Improving a minibinder against p-43

The target is p-43, a protein from Pseudomonadota, and the sequence used here may be a single domain of it. The binding site consists mostly of loops, which mix hydrophobic and charged side chains.

Target sequence: MRTLVFCCGGTKREEIERGQVLAKPGSINPHTNFVSEVYILSKDEGGRHTPFFKGYRPQFYFRTTDVTGTIELPEGVEMVMPGDNIQMTVTLIAPIAMDEGLRFAIREGGRTVGAGVVAKIIK

The starting design is a 63-residue minibinder that meets this site with two helices: DKEIEREIKEFIREYKFYLEAEEYAKENPEDGIEKFAFEENQGRFPSYFRRKFERILELIEKQ

This is the structural model for those sequences.
């Protein structure tokens, strides 16, 4: 789990977790809700054989941690096929330290089924 | 028109994929994760494809 950095002068080690002790500019804050750009692996790439609809609830793998989340699809999009690129809004069940540009995997039962990047943090 | 052609092409791509997913689930019962994934969404596919078809008809009627 990596959500936090401790920094005391230029020689201190950094620790991972939410929060801060001696903050430096650009400290990462925890969030649960963000817009992402995602690629869903094709079945030939080892991804899903079945499309998914809104209400899909996979694990989102950030750094070393899986966190379950739910998705919202763009207006007019009801179904996502393996092999597609899609924008999705994610709501995690637990906060994760993140900034725009943080990459993540989408997983089901430890199997990677997609990859994405945080595009915009909502809250 | 190009919008209609795009919608028809996408409908065909999606429907073919759905048929392949259905076949996979039937032929691979030991793949519990994929079988469950298909069965959980099985009730959604008919209404989804109906709406896509109706969308295409609407576009044709506007020409």
């Amino acid at each position: 789990m990596r959500t936090l950095v401790f920094c005391c002068g230029g020689t201190k080690r950094e620790e991972i977790e939410r929060g801060q002790v001696l903050a430096k500019p650009g400290s990462i804050n925890p969030h649960t809700n963000f817009v992402s750009e995602v690629y869903i692996l094709s079945k030939d790439e080892g991804g899903r054989h079945t499309p998914f609809f809104k209400g899909y609830r996979p694990q989102f793998y950030f750094r070393t941690t899986d966190v379950t989340g739910t998705i919202e699809l763009p207006e007019g999009v009801e179904m996502v096929m393996p092999g597609d690129n899609i924008q999705m809004t994610v709501t995690l069940i637990a906060p994760i330290a993140m900034d725009e540009g943080l990459r993540f995997a989408i997983r089901e039962g430890g199997r990677t089924v997609g990859a994405g990047v945080v595009a915009k943090i909502i809250k | 028109d190009k919008e209609i052609e795009r919608e028809i092409k996408e409908f065909i791509r999606e429907y073919k994929f759905y048929l392949e997913a259905e076949e996979y689930a039937k032929e691979n019962p030991e793949d519990g994760i994929e079988k469950f994934a298909f069965e959980e969404n099985q009730g959604r596919f008919p209404s989804y494809f109906r709406r896509k078809f109706e969308r295409i008809l609407e576009l044709i009627e506007k020409q």

All structures and binding effects here are computed predictions, not experimental measurements. Each variant is made from the best design so far, called the baseline, and compared with it.

We begin with A37S. On the binder's second helix, Ala37 only grazes target Arg48 and Thr50. Predicted affinity after the change stands above that of the baseline. Ser37 hydrogen bonds to Arg48, so a small hydroxyl probably turns a near miss into a useful contact. A37S is carried forward.

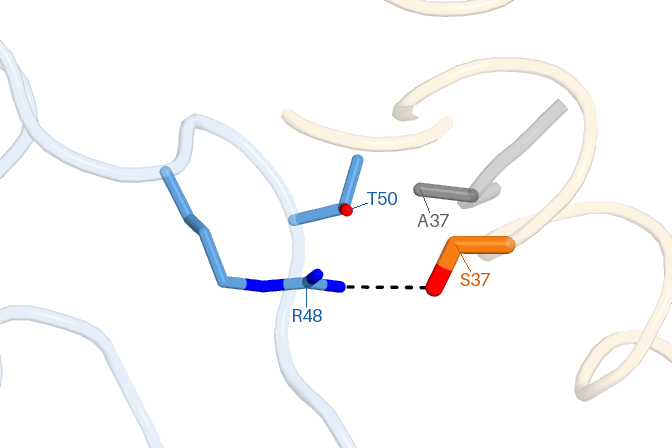
A37S beside target Arg48 and Thr50, with the old side chain gray, the new one orange and target residues blue. The close-ups each come from a single predicted structure, whose polar contacts are dashed; the text follows the consensus of the predictions, so the two can differ.

R44E changes a second-helix arginine that lies against target Phe53 and hydrogen bonds to the backbone of target Lys54. In its presence, modelled binding appears diminished. The variant cannot be placed reliably on the target, so its contacts offer no explanation. Arg44 stays.

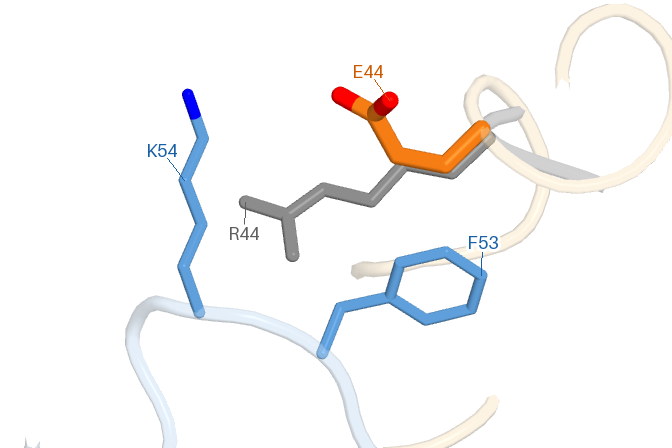
R44E beside target Phe53 and Lys54.

E10R+R13K alters the first helix, where Glu10 has no steady partner and Arg13 touches target Met81 and forms a salt bridge with target Asp84. If we introduce the pair, we see tighter predicted binding. Arg10 takes over the salt bridge, while Lys13 keeps the Met81 contact. Replacing a negative charge near Asp84 plausibly helps, though the changes are not tested separately. Both join the baseline.

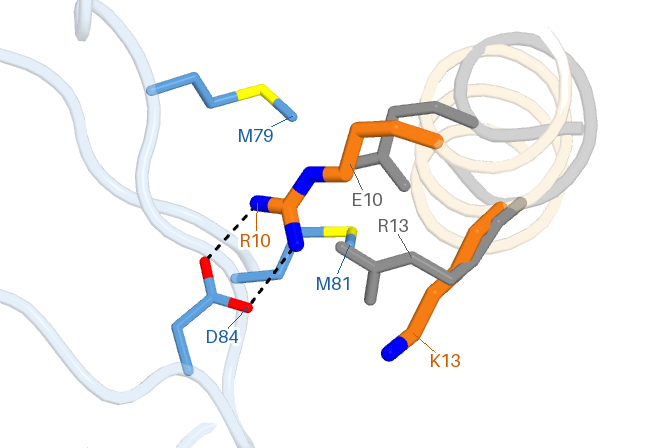
E10R+R13K beside target Met79, Met81 and Asp84.

F17V+F38I replaces an aromatic ring on each helix. Phe17 spans target His49, Thr50, Pro51, Met81 and Pro82, and Phe38 touches Thr50. Computed affinity stands above the baseline's. Val17 retains Pro51 and Met81, and Ile38 retains Thr50. Binder Arg10, Ala21 and Ser37 gain packing against target Met81, His49 and Thr50 respectively, although binder Glu20 loses its salt bridge to target Lys43. Smaller side chains may let the helices settle closer. Both changes are kept.

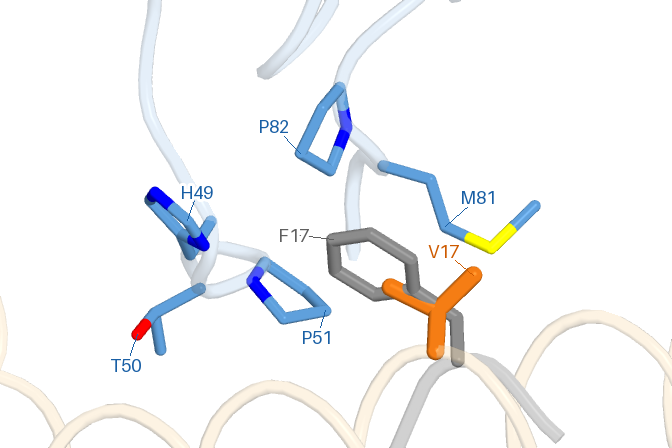
F17V beside target His49, Thr50, Pro51, Met81 and Pro82.

E14Q+I38F changes first-helix Glu14, which rests on target Met79 and Met81, and Ile38, which touches target Thr50. With both present, predicted binding appears diminished. Gln14 keeps the methionine contacts, but Phe38 only brushes Thr50. Binder Arg10 loses target Met81 and Asp84, and binder Ser37 loses its hydrogen bond, suggesting a shifted fit. The baseline holds.

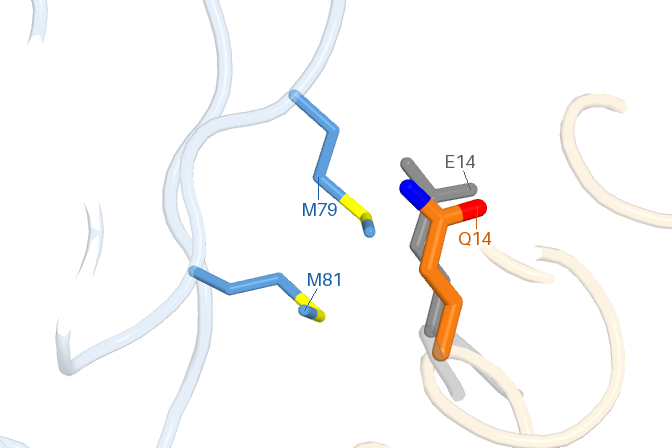
E14Q beside target Met79 and Met81.

R44E is now tried on the updated baseline, where Arg44 still engages target Phe53 and the Lys54 backbone. If we introduce it, the model gives looser binding. Glu44 touches Phe53, but binder Arg10 slips off target Met81. A carboxylate cannot donate arginine's hydrogen bond to the backbone, which probably contributes. We keep Arg44.

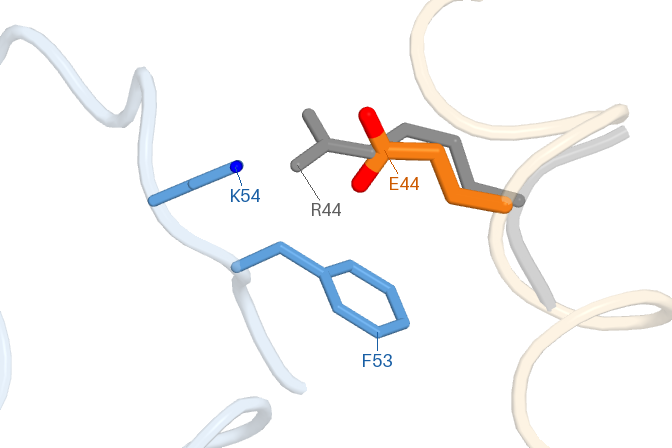
R44E near target Phe53 and Lys54.

E34D+R44E pairs that change with a shorter acid on the same helix. Glu34 lies against target Arg48 and His49, hydrogen bonds to the His49 and Thr50 backbone and the Thr50 side chain, and forms a salt bridge with target Arg111. Predicted affinity stands far below the baseline's. Asp34 keeps the hydrogen bonds but loses Arg111 and Arg48, which binder Ile33 now touches. Glu44 again holds only Phe53. The drop exceeds that of R44E alone, suggesting that glutamate's reach matters at position 34. Neither change is kept.

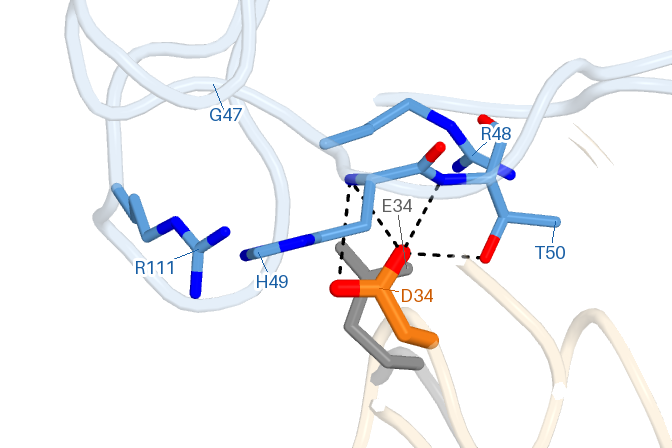
E34D beside target Arg48, His49, Thr50 and Arg111.

F45Y+R51N lies further along the second helix. Phe45 nestles among target Thr50, Pro51, Phe53 and Met79, and Arg51 forms a salt bridge with target Glu78. In the pair's presence, computed binding appears greatly diminished. Tyr45 loses Thr50 and Asn51 has no steady partner, although binder Ser37 gains a hydrogen bond to Thr50. The lost salt bridge, a hydroxyl in a hydrophobic patch, or both could be responsible. The baseline is unchanged.

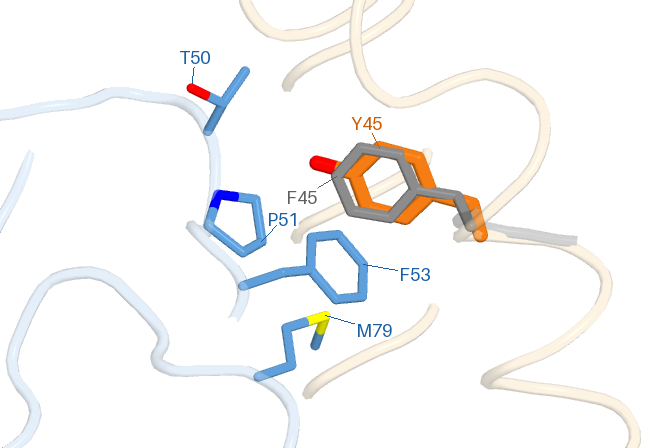
F45Y beside target Thr50, Pro51, Phe53 and Met79.

K13R+R44L changes Lys13, which touches target Met81, and Arg44, the partner of target Phe53 and Lys54. If we introduce both, we expect looser binding. Arg13 and Leu44 preserve the packing, but the backbone hydrogen bond disappears and binder Arg10 loses target Met81 and Asp84. The missing polar contacts may explain the result. We discard the pair.

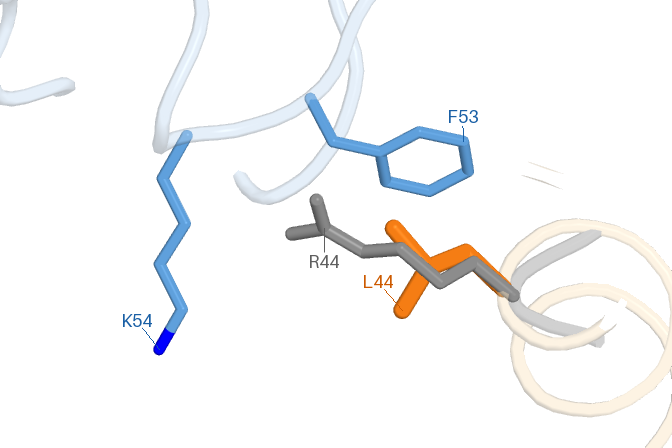
R44L beside target Phe53 and Lys54.

K13R+V17F restores two starting residues, where Lys13 touches target Met81 and Val17 touches target Pro51 and Met81. Modelled affinity falls far below the baseline's, and no dependable binding arrangement emerges. Crowding is conceivable, but the starting design accommodates both residues, so the cause is uncertain. Lys13 and Val17 remain.

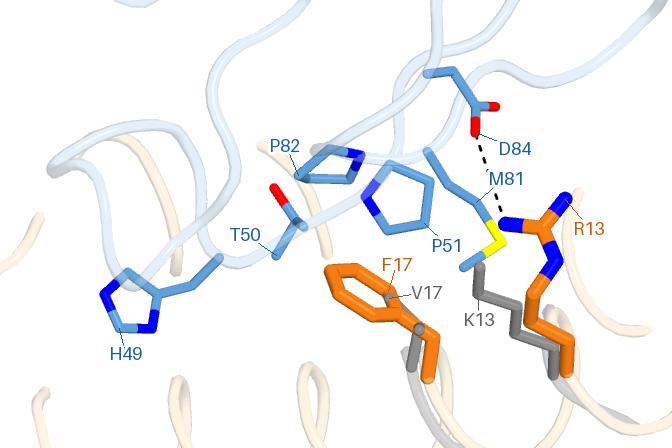
K13R+V17F beside target His49, Thr50, Pro51, Met81, Pro82 and Asp84.

R44Y puts an aromatic ring where Arg44 meets target Phe53 and the Lys54 backbone. In its presence, predicted binding appears sharply diminished. The binder's placement is too uncertain to read contacts from. Taken with glutamate and leucine, the result suggests that this position prefers a long, positive hydrogen bond donor. Arg44 is retained.

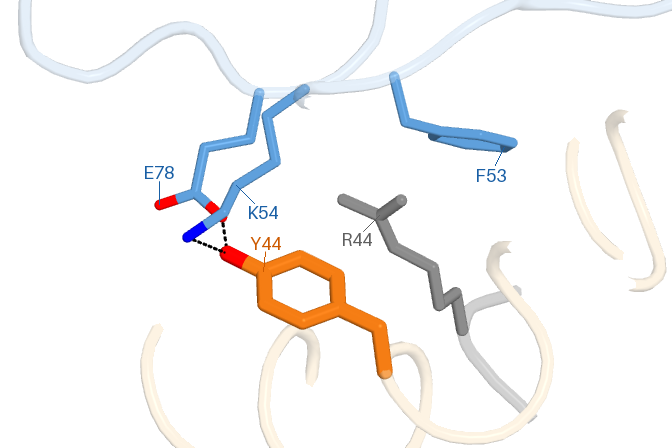
R44Y beside target Phe53, Lys54 and Glu78.

K13R+E34D alters Lys13, on target Met81, and Glu34, which engages target Arg48, His49, Thr50 and Arg111. If we make these changes, we see looser computed binding. Arg13 keeps Met81, while Asp34 again keeps its hydrogen bonds but misses Arg48 and Arg111, probably for lack of length. Elsewhere, binder Ile33 gains target Arg48 and binder Ser37 bonds to target Thr50, while binder Arg10 and Phe45 lose Met81 and Thr50 respectively. The baseline stands.

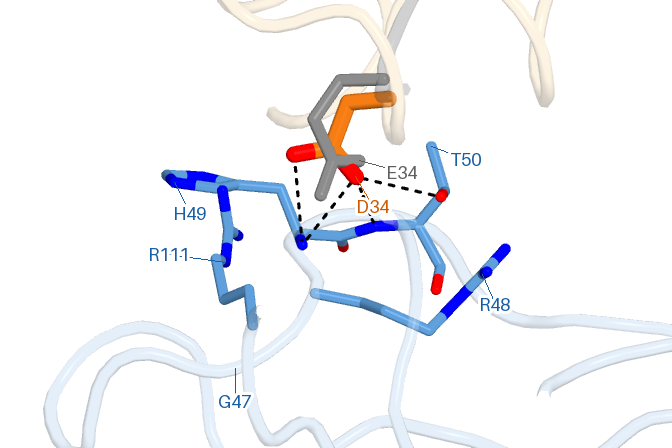
E34D near target Gly47, Arg48, His49, Thr50 and Arg111.

S37P+F45I changes Ser37, which bonds to target Arg48 and touches Thr50, and Phe45, which sits among target Thr50, Pro51, Phe53 and Met79. Expected affinity stands far below the baseline's, with no trustworthy structure of the complex. Proline may distort the second helix, and isoleucine may underfill the space left by the ring. Neither is adopted.

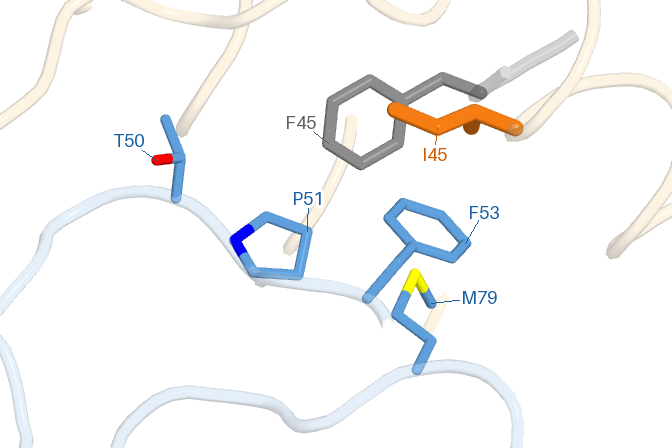
F45I beside target Thr50, Pro51, Phe53 and Met79.

Y48V replaces a second-helix tyrosine that covers target Phe53, Glu78 and Met79. With it, modelled binding appears much diminished. Val48 touches the same residues and binder Phe49 gains Met79, but binder Arg10 and Lys13 lose target Met81. Valine probably buries less surface and may tilt the binder, so keeping the same neighbours need not mean keeping the same fit. Tyr48 stays.

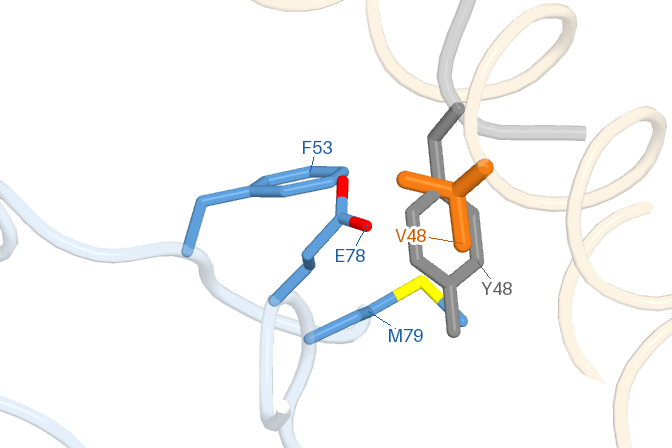
Y48V beside target Phe53, Glu78 and Met79.

E14Q+S37D changes Glu14, on target Met79 and Met81, and Ser37, the partner of target Arg48 and Thr50. If we introduce both, the prediction is far looser binding. Aspartate near Arg48 might look attractive, but the variant has no reliable placement, so contacts cannot explain the loss or assign it to either change. The baseline is retained.

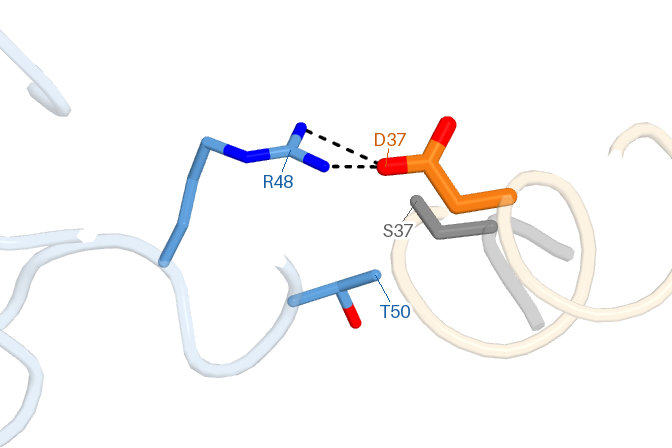
S37D beside target Arg48 and Thr50.

K13R+I33N changes Lys13, on target Met81, and second-helix Ile33, which rests against target Glu108. Predicted affinity stands below the baseline's. Arg13 keeps Met81 but binder Arg10 loses it, and Asn33 only skims target Glu108 and Arg111. Poorer packing at either place could account for this, and we keep neither change.

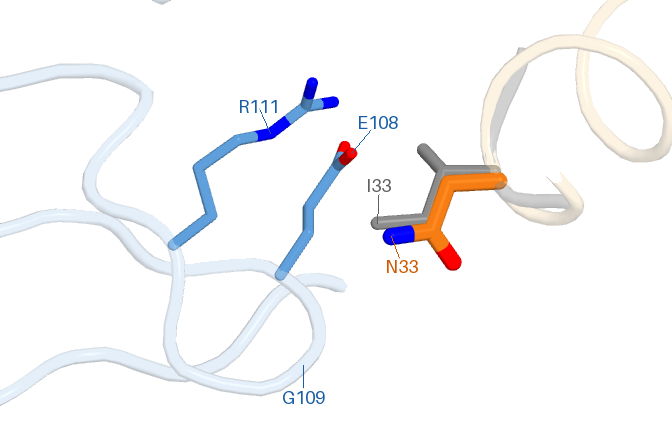
I33N beside target Glu108, Gly109 and Arg111.

The best design overall carries E10R+R13K+F17V+A37S+F38I. It is predicted to bind far better than the starting design, and its interface is modelled with confidence.

Final sequence: DKEIEREIKRFIKEYKVYLEAEEYAKENPEDGIEKFSIEENQGRFPSYFRRKFERILELIEKQ

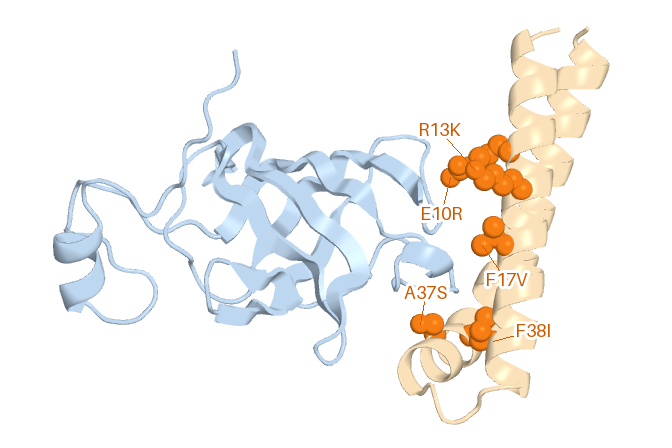
The final complex, with the target pale blue, the binder pale orange and side chains that differ from the start as orange spheres.

On the binder's second helix, the predictions favor aromatic Phe45 and Tyr48 over target Phe53 and Met79, flanked by long charged side chains. Glu34 reaches the target's His49 loop and Arg111, Arg44 bonds to the backbone of target Lys54, and Arg51 pairs with target Glu78. A small hydroxyl at position 37 suits target Arg48. On the first helix, they favor positive Arg10 and Lys13 near target Asp84 and Met81, and a compact hydrophobic Val17 in combination with Ile38 on the second.

They disfavor glutamate or tyrosine at binder position 44 and valine at 48. Evidence from paired changes also cautions against shortening Glu34, putting proline or aspartate at 37, replacing Phe45, or restoring bulky rings at 17 and 38.